# Mutating a nanobody against an HPr domain-containing protein

The starting design is a nanobody modelled against a largely helical surface of an HPr domain-containing protein from Pseudomonadota.

Target sequence: MGSDTMTYVSEDAAGAGTQAMDRADQLDETPMSAARTLTIVNRKGLHARASAKFVQLAESFDAEITIARDGMTVGGQSIMGLMMLAAGQGTTIDVSAEGREAEAAMQAIADLVANRFGEEC

Starting nanobody: QLQLVESGGGLVQAGGSMRLSCAASGTISSEIFGWHRQAPGKQRELVAKIYGTATYYDDSVKGRFTISRDNTKNTVYLQMNSLKVEDTAVYYCAAIEIFSSSTMYWGQGTQVTVSS

Computed backbone of the complex, before any changes:
Amino acid sequence: MGSDTMTYVSEDAAGAGTQAMDRADQLDETPMSAARTLTIVNRKGLHARASAKFVQLAESFDAEITIARDGMTVGGQSIMGLMMLAAGQGTTIDVSAEGREAEAAMQAIADLVANRFGEEC
Amino acid sequence: QLQLVESGGGLVQAGGSMRLSCAASGTISSEIFGWHRQAPGKQRELVAKIYGTATYYDDSVKGRFTISRDNTKNTVYLQMNSLKVEDTAVYYCAAIEIFSSSTMYWGQGTQVTVSS
């Protein structure tokens, strides 16, 4: 056990939220989905290295990540997809997360983007 | 190679509190840290994880446990309050270095026993 060595995601028997949780906004529970618009702030934007970091971080959470810009939608597991969005400095991307770790994944991604993907500029 | 050393486990009465510590070797800036636990006869499960300001808690511990990180000490903590007998398990500190090998590193584990 503990064989999920390539991603930091636990195996869990509860694979998805249920309709019995329709009143989750009335309870203080972890959201199963999140959506945010993020502004690209690093000079090079979603170039190859930044896109790789995005994918690596996104895959570290038990959540399905989708990114959209200008009518194009790509998966959070696709470095080439992210690059094709052509999101340069000052542009925005719409990020959606679904799953048990959706809110944590969203916050982590927002932090990565705000921190210029760890780049100096 | 990253090494993780847990401390703080032991025996505690139900309703009590305990804090686990996990010291990481070297300077670590791009890692997800987490606490996992394994009760007898059960699979290891994620309890909490932290990256930057992002945190996640399993529903069974939400509101009772708090994960935190002190970057100046390269140490991650798990504050466990209102402990229950079902929290009895071996607790493991884990880390993944996201932007390189994506290797998951594990501590050796520390026993937490909650008595009624």

Residues are numbered sequentially along each chain, without an antibody numbering scheme. Of the nanobody's three binding loops, CDR2 makes the most varied contacts. Its Tyr51 lies against target Leu57 and Ala108, its Thr53 hydrogen-bonds to target Gln107 and Asp111, and its Lys49 forms a salt bridge with target Glu101. In CDR1, Ile32 meets target Phe61, while Ile98 and Phe99 of CDR3 rest on target Gln56 and Leu57.

All structures and binding effects here are computed, and only experiments could confirm them. Each variant is compared with the reference, meaning the best design so far, and all mutations are in the nanobody.

## 1. Tyrosine 51 to histidine and aspartate 58 to phenylalanine

With both CDR2 mutations, the nanobody is predicted to bind much more weakly. Tyr51 had packed against target Leu57 and Ala108, while Asp58 only grazed target Arg100. The variant cannot be placed reliably on the target. A smaller, more polar ring may suit that hydrophobic patch poorly, but either mutation could be responsible.

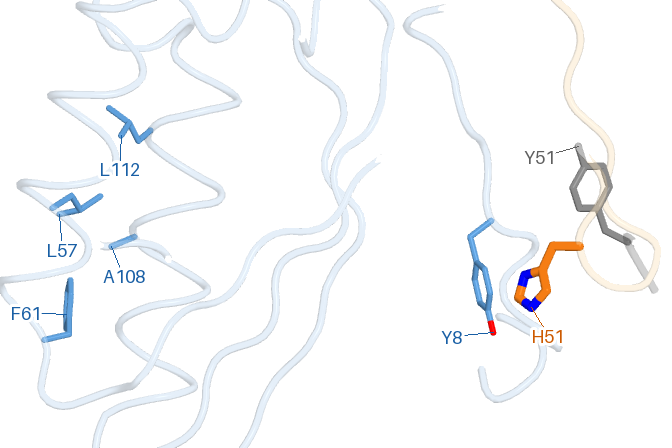
Tyrosine 51 (gray, old) to histidine (orange, new), with target residues including Leu57, Ala108 and Leu112 in blue. Dashes in these pictures mark polar contacts in a single prediction; the text follows the consensus of the predictions, so the two can differ.

## 2. Glycine 34 to leucine and threonine 53 to lysine

This pair is expected to hurt badly. Gly34 in CDR1 had no lasting target contact, whereas Thr53 hydrogen-bonded to target Gln107 and Asp111. No dependable binding arrangement emerges. A long lysine may be unable to reproduce threonine's short-range bonds, or leucine may crowd the nanobody's own structure.

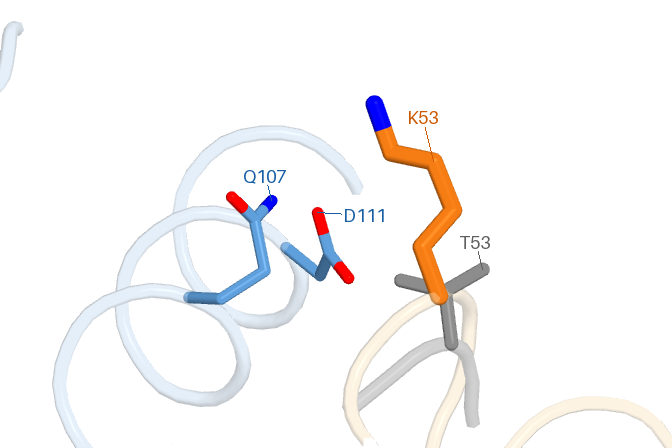
Threonine 53 to lysine, with target Gln107 and Asp111.

## 3. Isoleucine 96 to lysine

This CDR3 variant is predicted to bind more tightly and becomes the reference. Ile96 made no consistent contact, and Lys96 only brushes target Glu59 and Ser60, while nanobody Phe99 loses its packing against target Leu112. Lysine may suit these polar surroundings, but such faint contacts do not establish the cause.

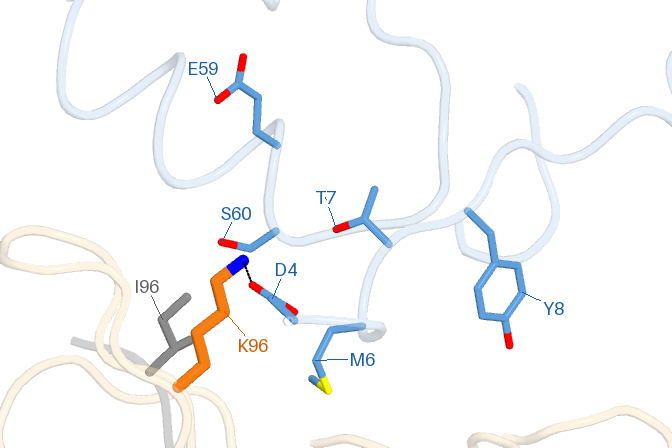
Isoleucine 96 to lysine, with target residues including Tyr8, Glu59 and Ser60.

## 4. Isoleucine 98 to serine

Serine at this CDR3 position is expected to make a far weaker binder. Ile98 had rested against target Gln56 and Leu57, and without it the nanobody's placement becomes uncertain. A small hydroxyl side chain probably cannot replace the nonpolar surface that covered the target leucine.

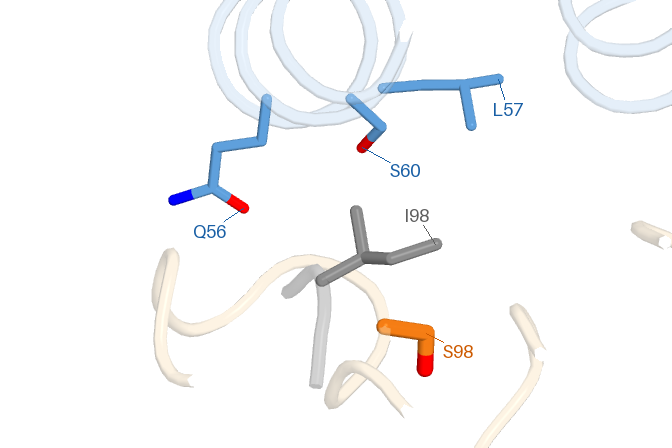
Isoleucine 98 to serine, with target Gln56, Leu57 and Ser60.

## 5. Serine 30 to aspartate

The mutation is expected to help, and it joins Lys96 in the reference. Neither serine nor aspartate holds a steady target contact from this CDR1 position, so contacts do not explain the gain. The added negative charge might act at longer range.

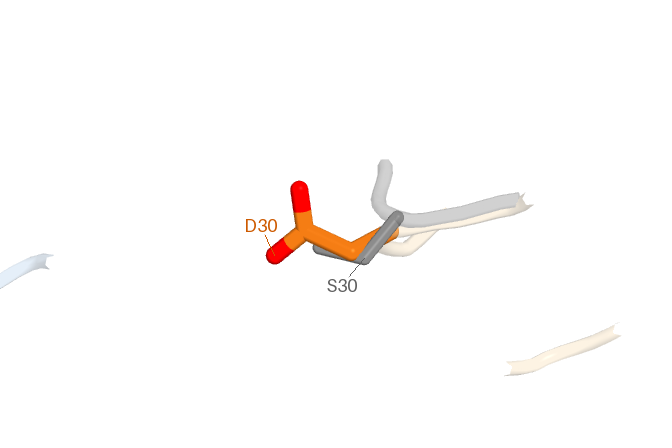
Serine 30 to aspartate, with no target residue near enough to draw.

## 6. Serine 100 to leucine

Predicted binding is about the same, so the reference stands. Ser100 in CDR3 skimmed target Gln56, while leucine finds no regular partner, which may leave its extra hydrophobic surface unused. The nanobody shifts, gaining hydrogen bonds from its Lys62 to target Thr30 and from its Phe99 backbone to target Gln56, without a net benefit.

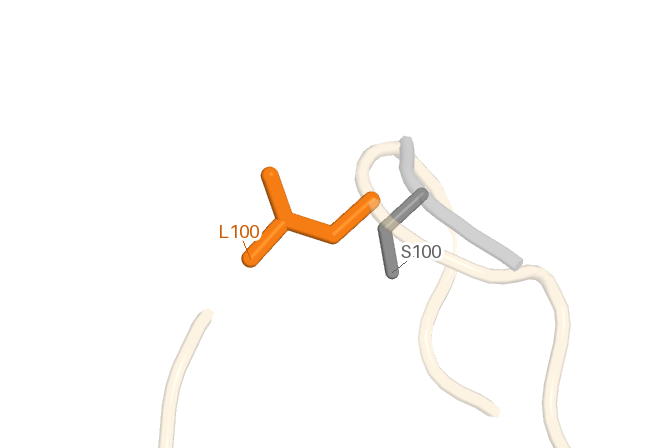
Serine 100 to leucine, with the old binder overlaid on the new pose and no target residue close enough to show.

## 7. Glycine 52 to leucine

This CDR2 mutation is expected to make little difference and is not kept. Gly52 scarcely reached target Asp111, and now nanobody Leu52 and Thr53 both pack against it. Nanobody Phe99 regains target Leu112, but nanobody Ala54 loses target Ala104. There seems to be room for bulk, though a hydrocarbon beside a charged aspartate probably gains little.

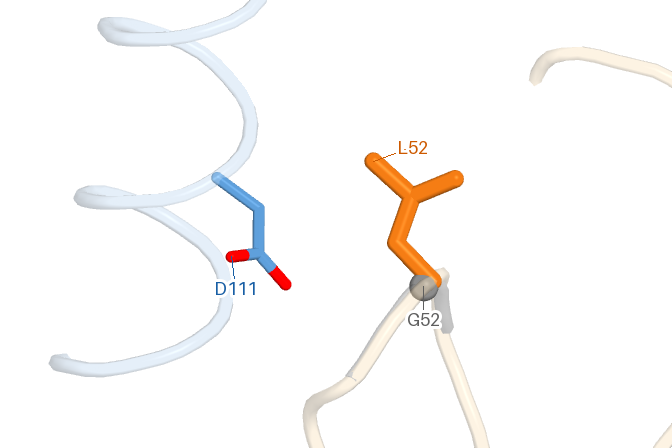
Glycine 52 to leucine beside target Asp111, with the old binder overlaid on the new pose.

## 8. Tyrosine 51 to lysine

The variant is predicted to bind far more weakly. The tyrosine's packing on target Leu57 and Ala108 disappears, and in the shifted complex Lys51 lies against target Met32. This single mutation isolates position 51 and suggests that the hydrophobic patch suits a large aromatic ring much better than a flexible, charged chain.

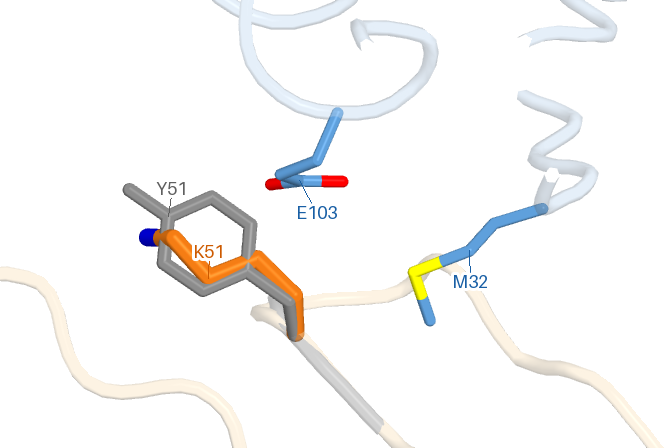
Tyrosine 51 to lysine with target Met32 and Glu103, the old binder superimposed on the new pose.

## 9. Isoleucine 98 to glutamine

Glutamine is expected to hurt, so isoleucine stays. As the nanobody moves, Gln98 keeps the packing on target Leu57 but loses that on target Gln56. Both it and nanobody Lys96 gain hydrogen bonds to target Ser60. These apparently do not compensate for removing a hydrophobic side chain, perhaps because polar groups must give up water to form them.

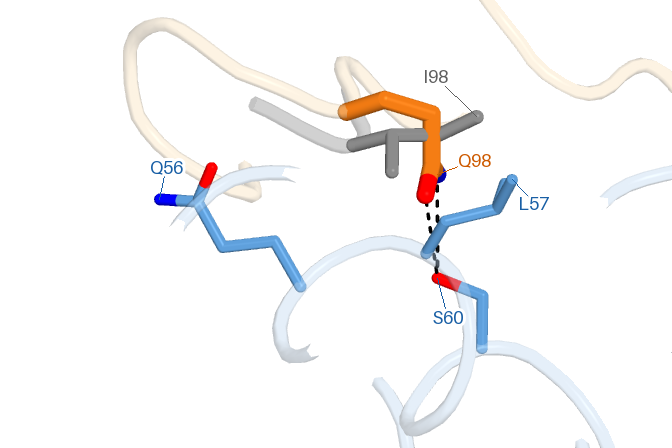
Isoleucine 98 to glutamine with target Gln56, Leu57 and Ser60, the old binder superimposed on the new pose.

## 10. Tyrosine 56 to alanine and phenylalanine 99 to glycine

This variant is expected to be a stronger binder, and both mutations enter the reference. In CDR2, Ala56 keeps the tyrosine's contact with target Glu101 but gives up its hydrogen bond and packing with target Arg100. In CDR3, phenylalanine's packing on target Lys53, Gln56 and Leu57 gives way to a backbone hydrogen bond from Gly99 to target Gln56.

The nanobody resettles, forming salt bridges from its Asp30 to target Lys53 and from its framework Asp59 to target Arg100. Its Tyr51 also reaches target Leu112, while its Ala54 leaves target Ala104. Removing bulk may allow this new fit, although neither mutation can be credited alone.

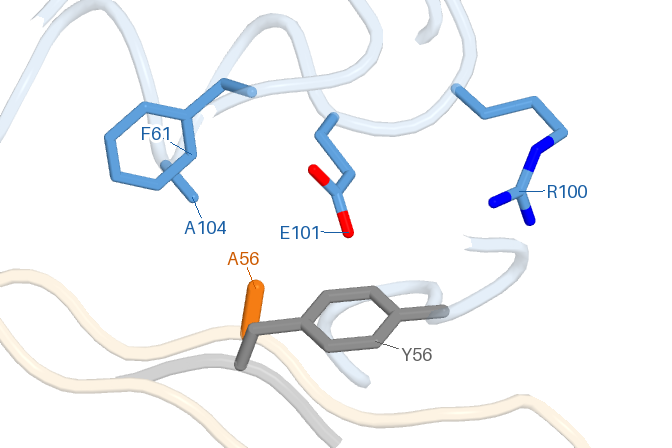
Tyrosine 56 to alanine, with target Phe61, Arg100, Glu101 and Ala104.

## 11. Tyrosine 57 to tryptophan

Enlarging this CDR2 ring leaves predicted binding essentially unchanged, and the tyrosine is retained. Tyr57 had no stable contact, while Trp57 hydrogen-bonds to target Arg100 in a shifted complex. That bond uses the nanobody's backbone, so the larger ring itself appears to add little.

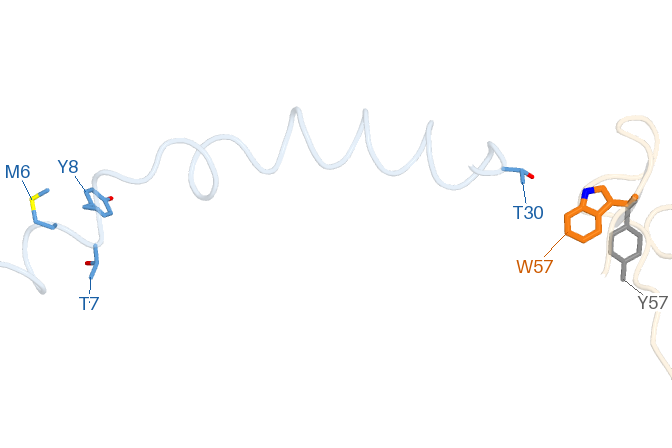
Tyrosine 57 to tryptophan, with target Met6, Thr7, Tyr8 and Thr30.

## 12. Methionine 104 to phenylalanine

This CDR3 mutation is expected neither to help nor to hurt, and the reference stays. Met104 lightly touched target Met1. After a shift, Phe104 packs against target Asp4, Met6 and Tyr8. These lie near the target's amino terminus, and if that stretch is flexible, contact with it may be worth little.

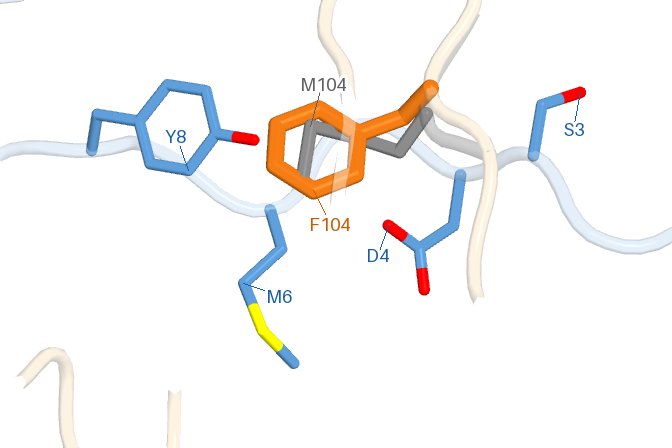
Methionine 104 to phenylalanine with target Ser3, Asp4, Met6 and Tyr8, the old binder overlaid on the new pose.

## 13. Isoleucine 98 to leucine

The variant is predicted to bind about as tightly as the reference and is not adopted. Leucine preserves the packing on target Lys53 and Leu57 and adds target Gln56, while a shift carries nanobody Ile32 from target Phe61 to Leu57. Alongside the serine and glutamine results, this suggests that hydrophobic bulk matters more here than exact branching.

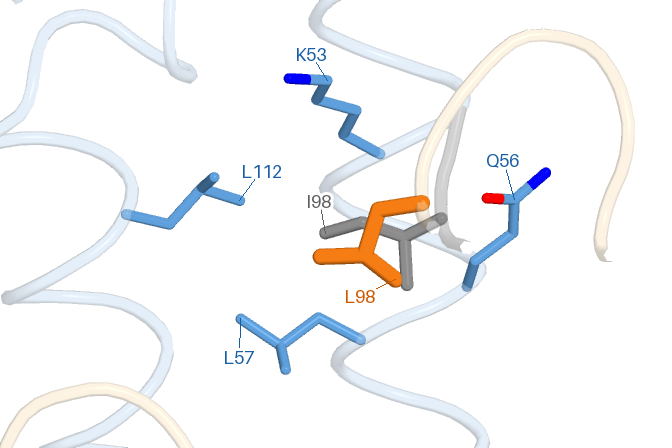
Isoleucine 98 to leucine, with target Lys53, Gln56, Leu57 and Leu112.

## 14. Glycine 99 to arginine

No real change in binding is predicted, so glycine remains. Arg99 makes the same backbone hydrogen bond to target Gln56, an interaction that needs no particular side chain. The repositioned nanobody also hydrogen-bonds through its Lys62 to target Thr30 and through its Lys96 to target Ser60, to no evident advantage.

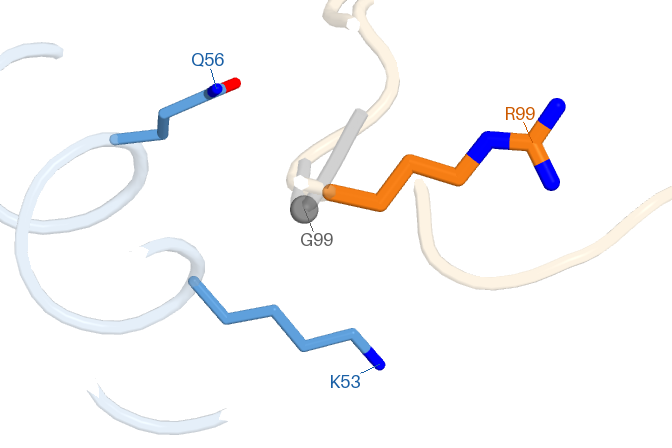
Glycine 99 to arginine, with target Lys53 and Gln56.

## 15. Aspartate 30 to phenylalanine and alanine 54 to histidine

Together these mutations are expected to give a much weaker binder. Position 30 trades its salt bridge with target Lys53 for packing on target Asp111 and Asn115. Position 54, in CDR2, moves from target Gln107 and Ala108 to Glu103 and Ala104.

Elsewhere in the displaced nanobody, Tyr51 leaves target Leu57 and Leu112 for Gln107 and Asp111, and nanobody Lys49 loses target Phe61. Giving up that hydrophobic packing is a plausible cause, but either mutation could have set it off.

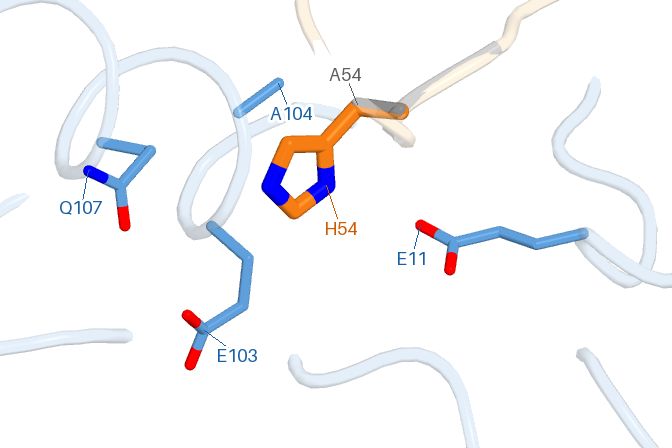
Alanine 54 to histidine with target Glu11, Glu103, Ala104 and Gln107, the old binder overlaid on the new pose.

## 16. Threonine 55 to serine and lysine 96 to aspartate

The pair is expected to be roughly neutral and is set aside. Position 55 in CDR2 only grazes target Ala104 with either side chain. Asp96 hydrogen-bonds to target Gln56, which lysine merely brushed. Packing rearranges as the nanobody shifts, with its Ile32 taking over target Leu57 from its Ile98. Tolerance of this charge reversal argues against a need for positive charge at position 96.

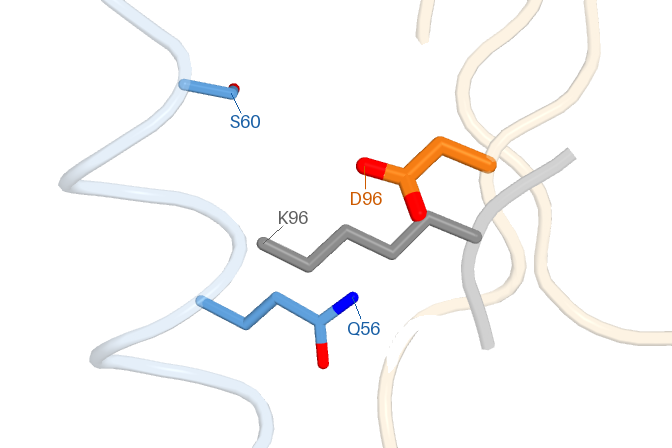
Lysine 96 to aspartate, with target Gln56 and Ser60.

## 17. Tyrosine 57 to tryptophan and serine 100 to aspartate

Predicted binding stays level, and neither mutation is kept. Trp57 just reaches target Glu101, where tyrosine had no steady partner. Position 100 exchanges a glancing contact with target Gln56 for a salt bridge with target Arg49, and nanobody Ile32 slides from target Phe61 to Leu57. The bridge may bring little because water competes for both charges.

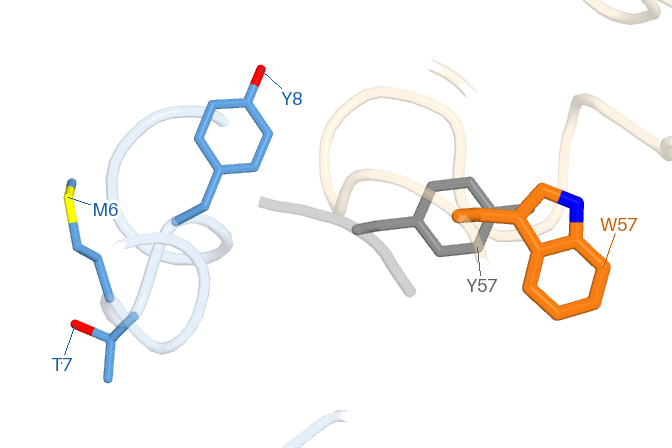
Tyrosine 57 to tryptophan, with target Met6, Thr7 and Tyr8.

## 18. Lysine 96 to leucine and serine 100 to phenylalanine

This variant is expected to be a comparable binder, leaving the reference in place. Both original residues made only marginal contact around target Gln56. Now Leu96 lies against target Tyr8, and Phe100 against target Ala48, Arg49 and Ala52. As the nanobody shifts, its Ile98 loses target Leu57 and its Ile32 moves there from target Phe61, so gains and losses may cancel.

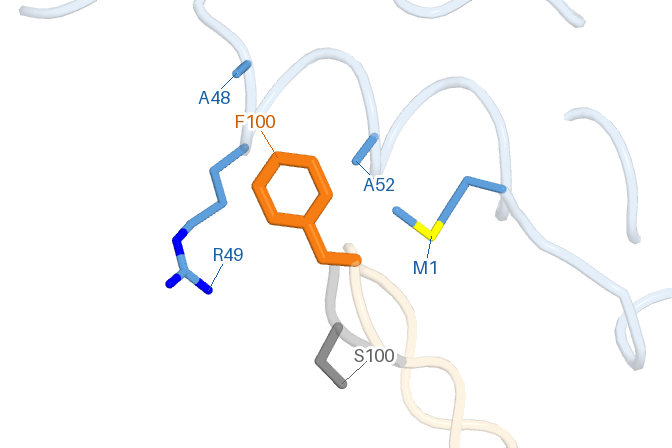
Serine 100 to phenylalanine with target Met1, Ala48, Arg49 and Ala52, the old binder overlaid on the new pose.

## The resulting design and what the target favors

The best design is variant 10, which is predicted to bind much more tightly than the start. It carries serine 30 to aspartate, tyrosine 56 to alanine, isoleucine 96 to lysine and phenylalanine 99 to glycine.

Final nanobody: QLQLVESGGGLVQAGGSMRLSCAASGTISDEIFGWHRQAPGKQRELVAKIYGTATAYDDSVKGRFTISRDNTKNTVYLQMNSLKVEDTAVYYCAAKEIGSSSTMYWGQGTQVTVSS

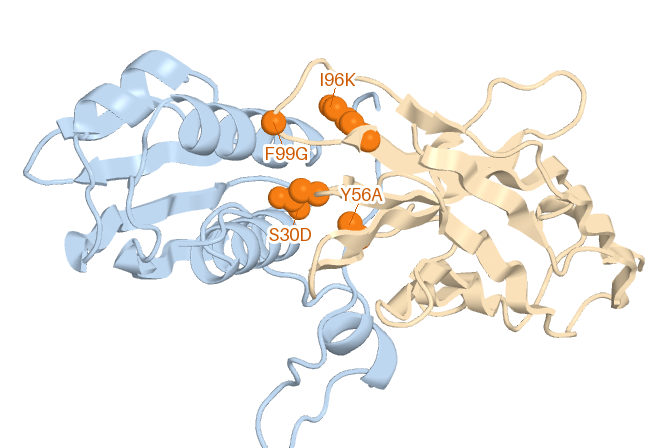
The final complex, with the target pale blue, the nanobody pale orange and side chains that differ from the start as orange spheres.

The predictions most clearly favor covering the hydrophobic patch around target Leu57, Ala108 and Leu112, with tyrosine at nanobody position 51 and isoleucine or leucine at 98. Nearby, nanobody Ile32 and Lys49 rest on target Phe61.

Complementary polar groups complete the modelled interface. Nanobody Thr53 hydrogen-bonds to target Gln107 and Asp111, while nanobody Asp30, Lys49 and Asp59 pair with target Lys53, Glu101 and Arg100, respectively. Small residues at nanobody positions 56 and 99 are favored as a pair, although 99 binds through its backbone and also accepts arginine. Lysine is preferred to isoleucine at nanobody position 96, with no clear requirement for its charge.

The predictions argue against lysine at nanobody position 51 and polar residues at 98. Paired mutations suggest, less firmly, that it is risky to enlarge nanobody positions 34, 53, 54 or 58, or to replace Asp30 with a bulky hydrophobe. Extra contacts from nanobody positions 52, 57, 100 and 104 bring no predicted gain, so preserving the central packing and its surrounding charge pairs comes first.